# Designing a minibinder for UDP-glucose 4-epimerase

The target is UDP-glucose 4-epimerase from rosids.

Target sequence: MASPSQKILVTGGAGFIGTHTVVQLLNDGYNVTIIDNFDNSVMEAVDRVRELVGSNLSPNLEFTEGDLRNKDDLEKLFSQTTFDAVIHFAGLKAVAESVANPRRYFDNNLVGTINLYEVMSKYNCKKINFSG

Starting binder sequence: EDMKRFFKEILNLLKEKAENSDNPEKLEEIFDEIQEVMEKYINGEITEDDIKIAKELYEEVKNQ

All structures and effects come from computation, not from experimental measurement.

## 1. Position 31

Problem: With the starting binder as the reference, what does Phe31→Lys do?

Solution: The modelled interaction gets weaker. Binder Phe31, in helix 2, lies against target Phe106, Asn109, Leu110 and Thr113. Lysine hydrogen-bonds to the backbone of target Gly91 but loses Asn109 and Thr113. A charged, flexible chain probably fills this largely nonpolar patch less well than a ring.

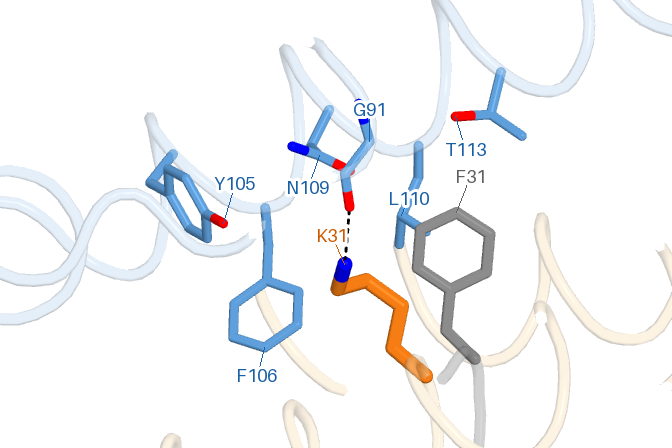
Phe31→Lys near target Gly91, Phe106 and Leu110, with the old side chain gray, the new one orange and target residues blue. Throughout, dashed lines are the polar contacts of just the one model drawn; only those that persist from model to model count as bonds in the text.

## 2. Positions 18, 24 and 31

Problem: How does the binder fare with Ala18→Tyr, Pro24→Gln and Phe31→Leu?

Solution: The predicted interaction weakens, and the mutant cannot be placed reliably. The original residues all touch target Arg103 or Phe106, but without trustworthy new contacts, no single change can be blamed.

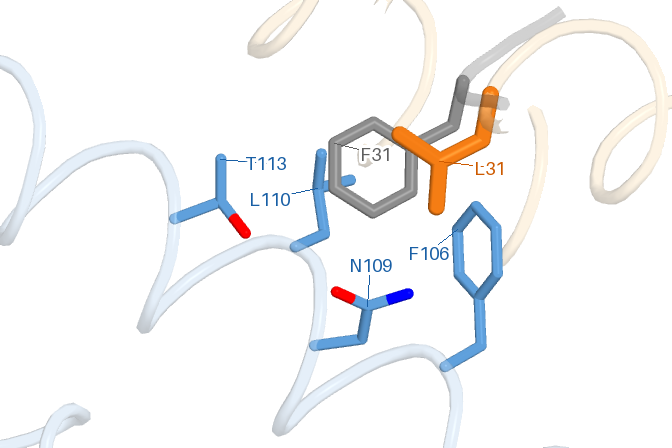
Phe31→Leu beside target Phe106, Asn109, Leu110 and Thr113.

## 3. Position 43

Problem: What follows from Asn43→Glu?

Solution: The modelled interaction becomes much weaker, and the binder's placement is uncertain. Binder Asn43 hydrogen-bonds to the backbone of Ile128, in a target strand. An amide can donate a hydrogen bond whereas glutamate's carboxylate cannot, which may explain the loss.

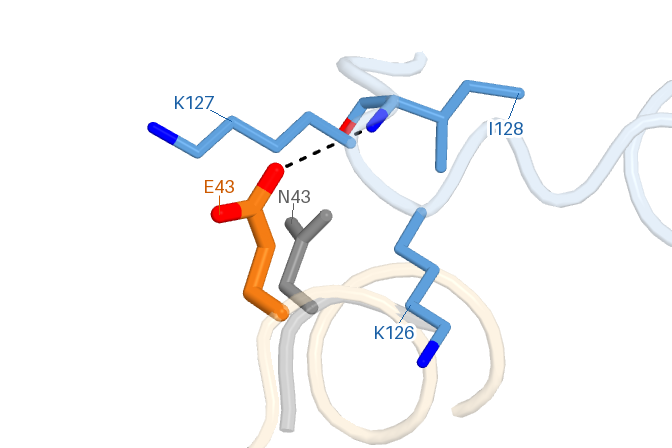
Asn43→Glu near target Lys126, Lys127 and Ile128.

## 4. Positions 4, 24 and 28

Problem: What happens when Lys4→Phe, Pro24→Ile and Glu28→Gln are combined?

Solution: Predicted strength stays about the same. Phe4 trades a backbone hydrogen bond with target Tyr117 for packing against Tyr117, Glu118 and Ser121. Ile24 extends proline's contact with target Arg103 to Pro102 and Phe106, and Gln28 stays on Phe106. Binder Leu14 and Met38 lose contacts, so gains and losses may cancel.

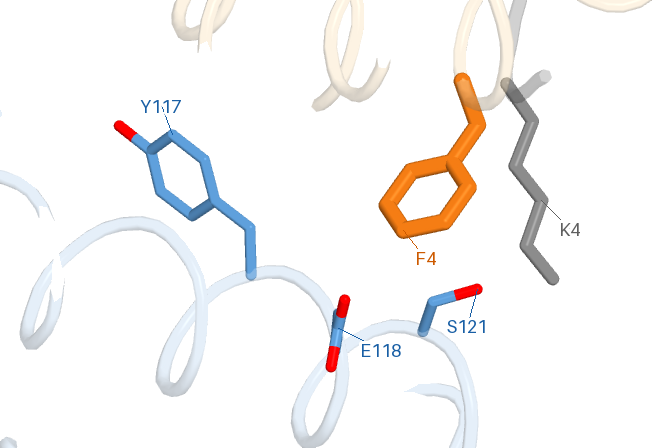
Lys4→Phe beside target Tyr117, Glu118 and Ser121.

## 5. Position 4

Problem: What is the effect of Lys4→His alone?

Solution: The modelled interaction gets stronger, making this mutant the reference. In helix 1, His4 keeps lysine's backbone hydrogen bond with target Tyr117, while also packing against that residue and hydrogen-bonding through its side chain. A polar ring seems well suited to tyrosine, which is both aromatic and polar.

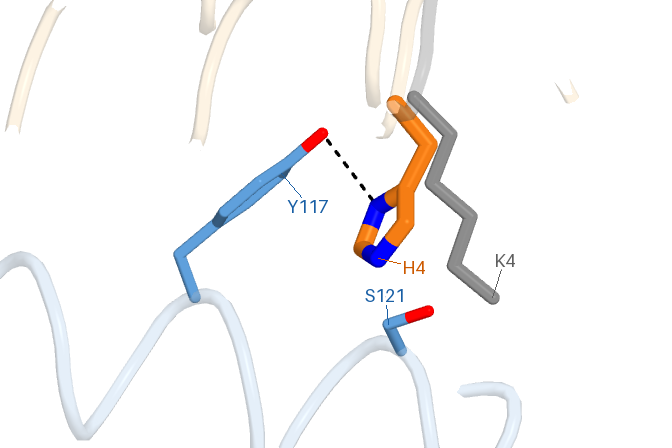
Lys4→His beside target Tyr117 and Ser121.

## 6. Positions 18, 31 and 55

Problem: How do Ala18→Val, Phe31→Tyr and Lys55→Glu affect the interaction?

Solution: The prediction is essentially unchanged. Val18 keeps alanine's contacts with target Arg103 and Phe106 and adds Leu110. Tyr31 still rests on Phe106 and Leu110, but now hydrogen-bonds to target Asn109 and Thr113. Neither residue at binder position 55 holds a lasting contact. Packing lost by binder Lys15 and Glu39 may offset the additions.

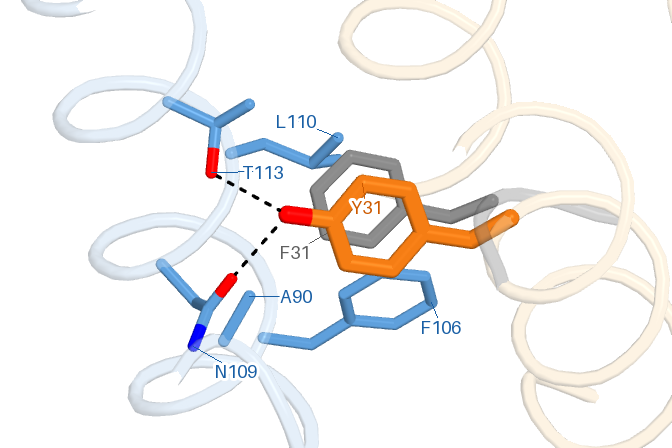
Phe31→Tyr among target Phe106, Asn109, Leu110 and Thr113.

## 7. Positions 12, 35 and 39

Problem: What comes of Asn12→Ser, Gln35→Met and Glu39→Ser?

Solution: Predicted binding weakens. Binder position 12 only grazes target Ile114 either way, and Met35 adds target Thr113 to glutamine's contact with Phe130. Glu39 lies along target Ile128, Asn129 and Phe130, a strand that the short serine hardly reaches. That loss is a plausible cause, though it is not tested alone.

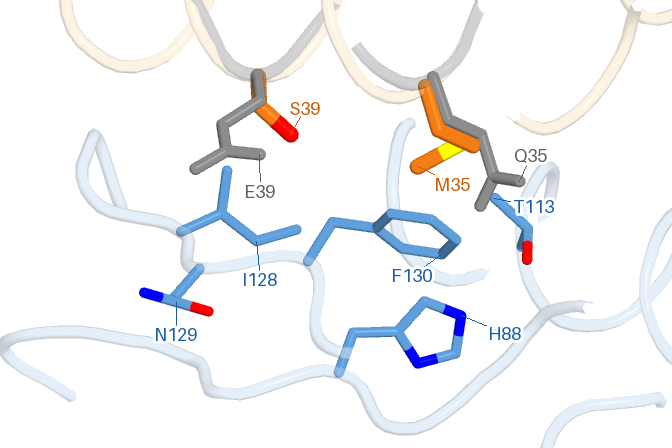
Glu39→Ser and Gln35→Met near target Thr113, Ile128, Asn129 and Phe130.

## 8. Position 51

Problem: Does Ile51→Ala alter the interaction?

Solution: Modelled strength holds roughly level. This position is in the binder's helix 3, where neither side chain makes steady contact with the target, so shortening it probably leaves the interface undisturbed.

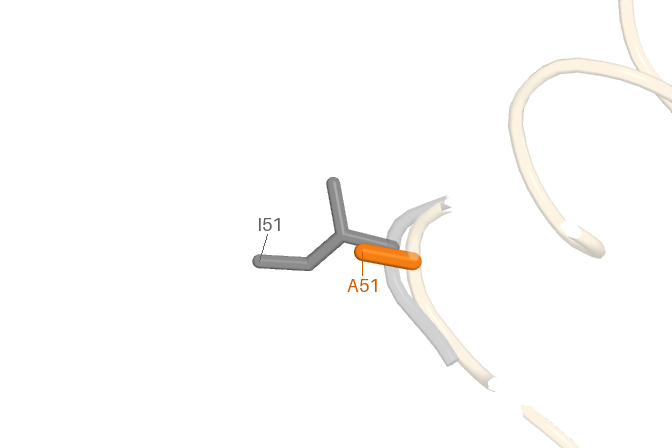
Ile51→Ala, with no target residue near enough to draw.

## 9. Positions 18, 24 and 31

Problem: What results from Ala18→Val, Pro24→Ile and Phe31→Tyr together?

Solution: The modelled interaction strengthens, and all three changes enter the reference. Val18 retains alanine's contacts with target Arg103 and Phe106. Ile24 touches both, where this reference's proline touches only Phe106. Tyr31 stays on target Phe106 and Leu110 and hydrogen-bonds to Thr113. The comparison with mutant 6 points toward Ile24, but that mutant also carries Glu55, and Ile24 brings no net gain in mutant 4. The credit therefore goes to the combination.

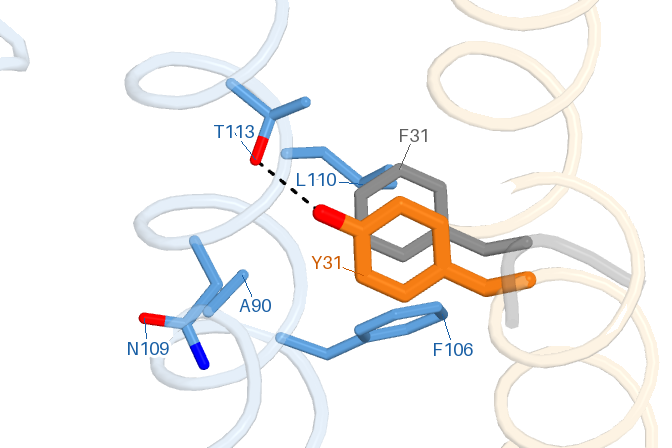
Phe31→Tyr near target Phe106, Leu110 and Thr113.

## 10. Positions 14, 41 and 42

Problem: How does the binder respond to Leu14→Phe, Tyr41→Phe and Ile42→Leu?

Solution: A much weaker interaction is predicted, with no dependable binding arrangement. In the reference, Leu14 meets target Leu110, Tyr41 brushes target Tyr117, and Ile42 sits against Tyr117, Lys126 and Ile128. The replacements are all hydrophobic, so shape may matter, but the responsible change is unknown.

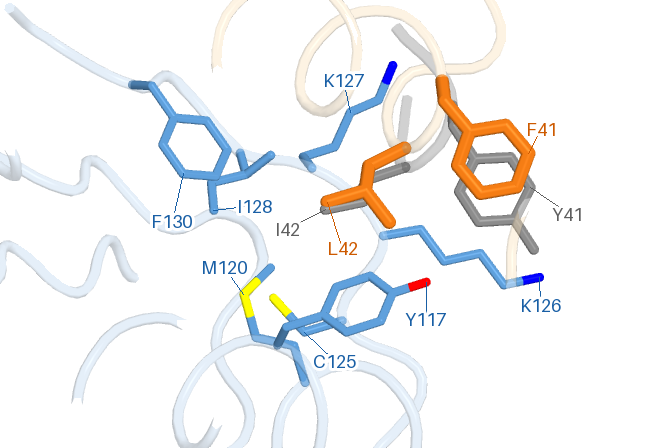
Ile42→Leu and Tyr41→Phe near target Tyr117, Lys126 and Ile128.

## 11. Positions 8, 24 and 28

Problem: What do Lys8→Leu, Ile24→Leu and Glu28→Met do together?

Solution: The modelled interaction gets far weaker. Leu8 keeps target Glu118 but loses Tyr117, and lacks lysine's charge to complement the acid. Leu24 stays on target Arg103 and swaps Phe106 for Pro102. Met28 spreads from Phe106 to target Ser98, Pro102 and Tyr105, and binder Asp32 gains a salt bridge with target Lys93. The added contacts evidently do not compensate, and the cause is not isolated.

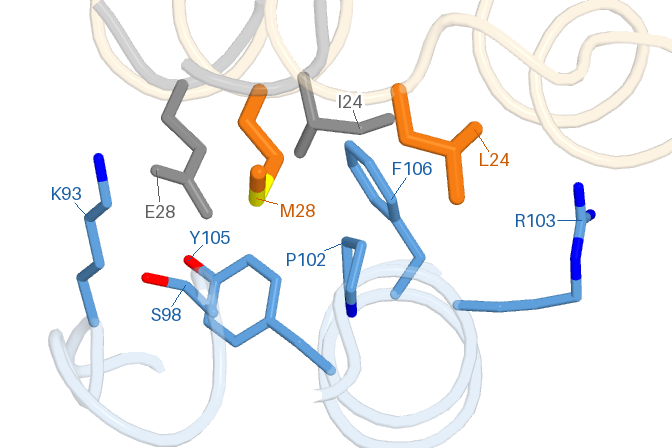
Glu28→Met and Ile24→Leu near target Pro102, Arg103, Tyr105 and Phe106.

## 12. Position 21

Problem: What happens with Ser21→Gln?

Solution: Predicted strength drops sharply. In the loop between binder helices 1 and 2, both residues make a backbone hydrogen bond with target Arg103. Binder Asp22 gains one too, but binder Leu27 leaves target Phe106. The larger side chain may shift the loop, though the contacts hardly explain so large an effect.

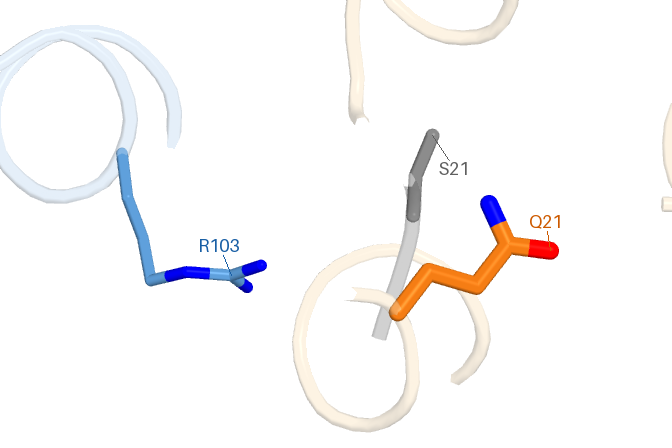
Ser21→Gln beside target Arg103.

## 13. Position 15

Problem: How does Lys15→Arg compare with the reference?

Solution: The modelled interaction is stronger, and the mutant becomes the reference. Like lysine, Arg15 forms a salt bridge with target Asp107 and touches Val111, but it also covers target Leu110 and Ile114. Binder Val18 gains packing against target Arg103. Arginine's longer, flat-ended side chain probably serves both the acid and the neighbouring nonpolar surface.

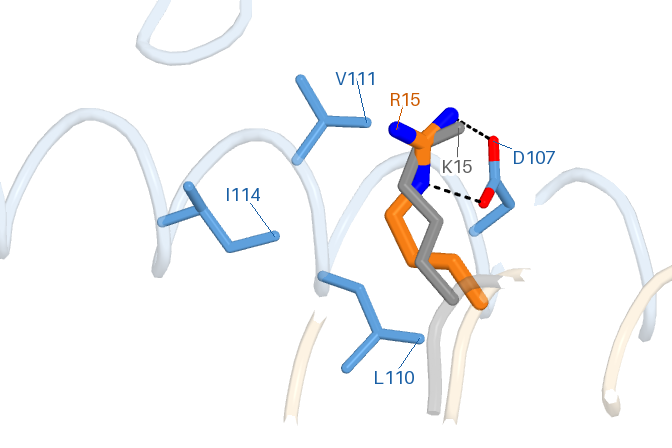
Lys15→Arg among target Asp107, Leu110, Val111 and Ile114.

## 14. Position 28

Problem: What does Glu28→Gln do by itself?

Solution: Little changes in predicted strength. Glu28 rests against target Phe106, whereas glutamine only skims Phe106 and Leu92. Elsewhere, binder His4 gains a hydrogen bond to target Ser121. The negative charge at position 28 appears dispensable.

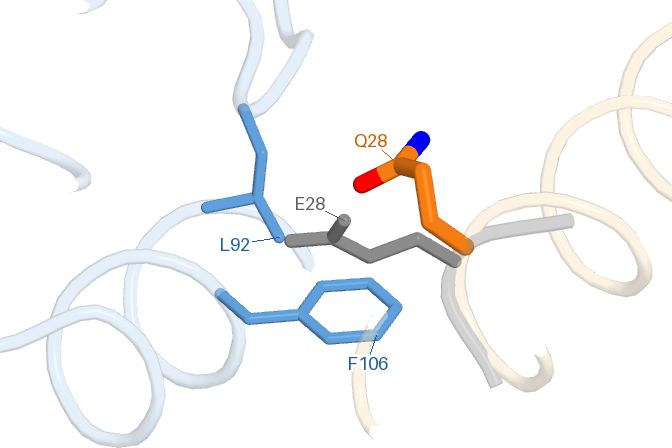
Glu28→Gln near target Leu92 and Phe106.

## 15. Position 7

Problem: What is the effect of Phe7→His?

Solution: The modelled interaction weakens greatly. Both rings touch target Tyr117, but in the mutant, binder His4 loses its hydrogen bonds to that residue and binder Lys8 loses its packing there. The larger, nonpolar phenylalanine may hold this end of helix 1 in place for its neighbours.

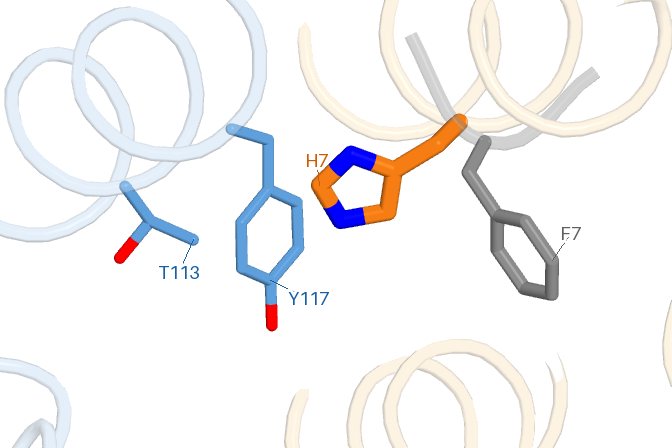
Phe7→His near target Thr113 and Tyr117.

## 16. Position 39

Problem: What follows from Glu39→Asp?

Solution: Far weaker binding is predicted. Aspartate keeps the packing and hydrogen bond with target Phe130, the latter to its backbone, but no longer reaches Ile128 or Asn129. New contacts from binder Leu14 and Ile42 do not compensate. With charge unchanged, length is the likely issue, consistent with Ser39 in mutant 7.

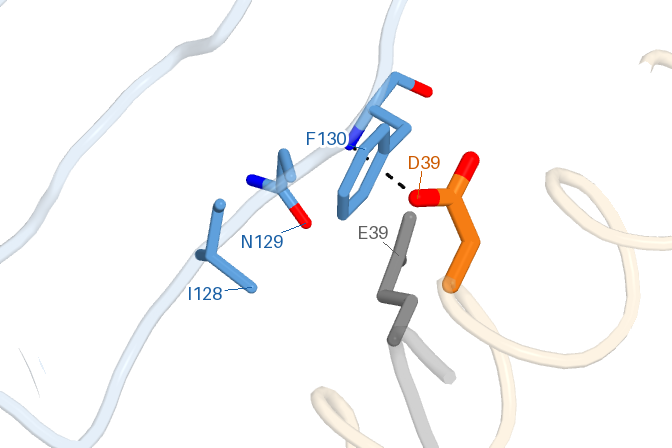
Glu39→Asp beside target Ile128, Asn129 and Phe130.

## What the predictions favor

The best design is mutant 13, carrying Lys4→His, Lys15→Arg, Ala18→Val, Pro24→Ile and Phe31→Tyr. Its modelled interaction is much stronger than the starting binder's, and its interface is confidently predicted.

Final binder sequence: EDMHRFFKEILNLLREKVENSDNIEKLEEIYDEIQEVMEKYINGEITEDDIKIAKELYEEVKNQ

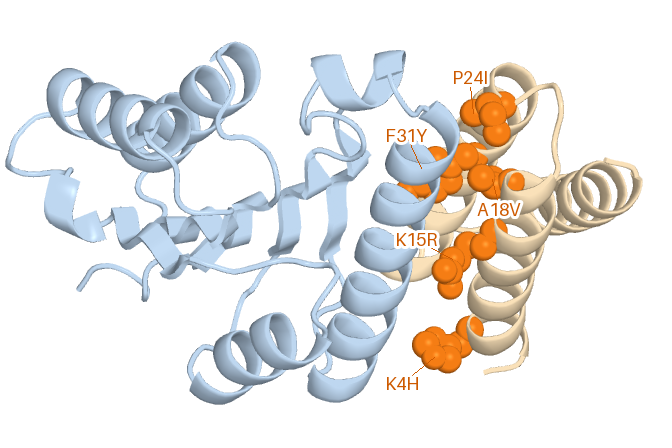
The final complex, with the target pale blue, the binder pale orange and side chains that differ from the start as orange spheres.

Around target Tyr117, the predictions favor a polar ring at binder position 4 and a nonpolar one at 7, alongside Lys8, which pairs with target Glu118. Arginine at 15 suits target Asp107 and its hydrophobic neighbours. Near target Arg103, Phe106 and Leu110, they favor Val18, Ile24 and Tyr31 as a set, with a small serine at 21. Along the target's Ile128–Phe130 strand, they favor glutamate's reach at 39 and asparagine's amide at 43.

The predictions argue against lysine at 31, histidine at 7, glutamine at 21, a shorter side chain at 39 and glutamate at 43. Binder Leu14, Tyr41 and Ile42 are safest kept, although they are only tested together. Positions 28 and 51 tolerate glutamine and alanine respectively, with no predicted gain.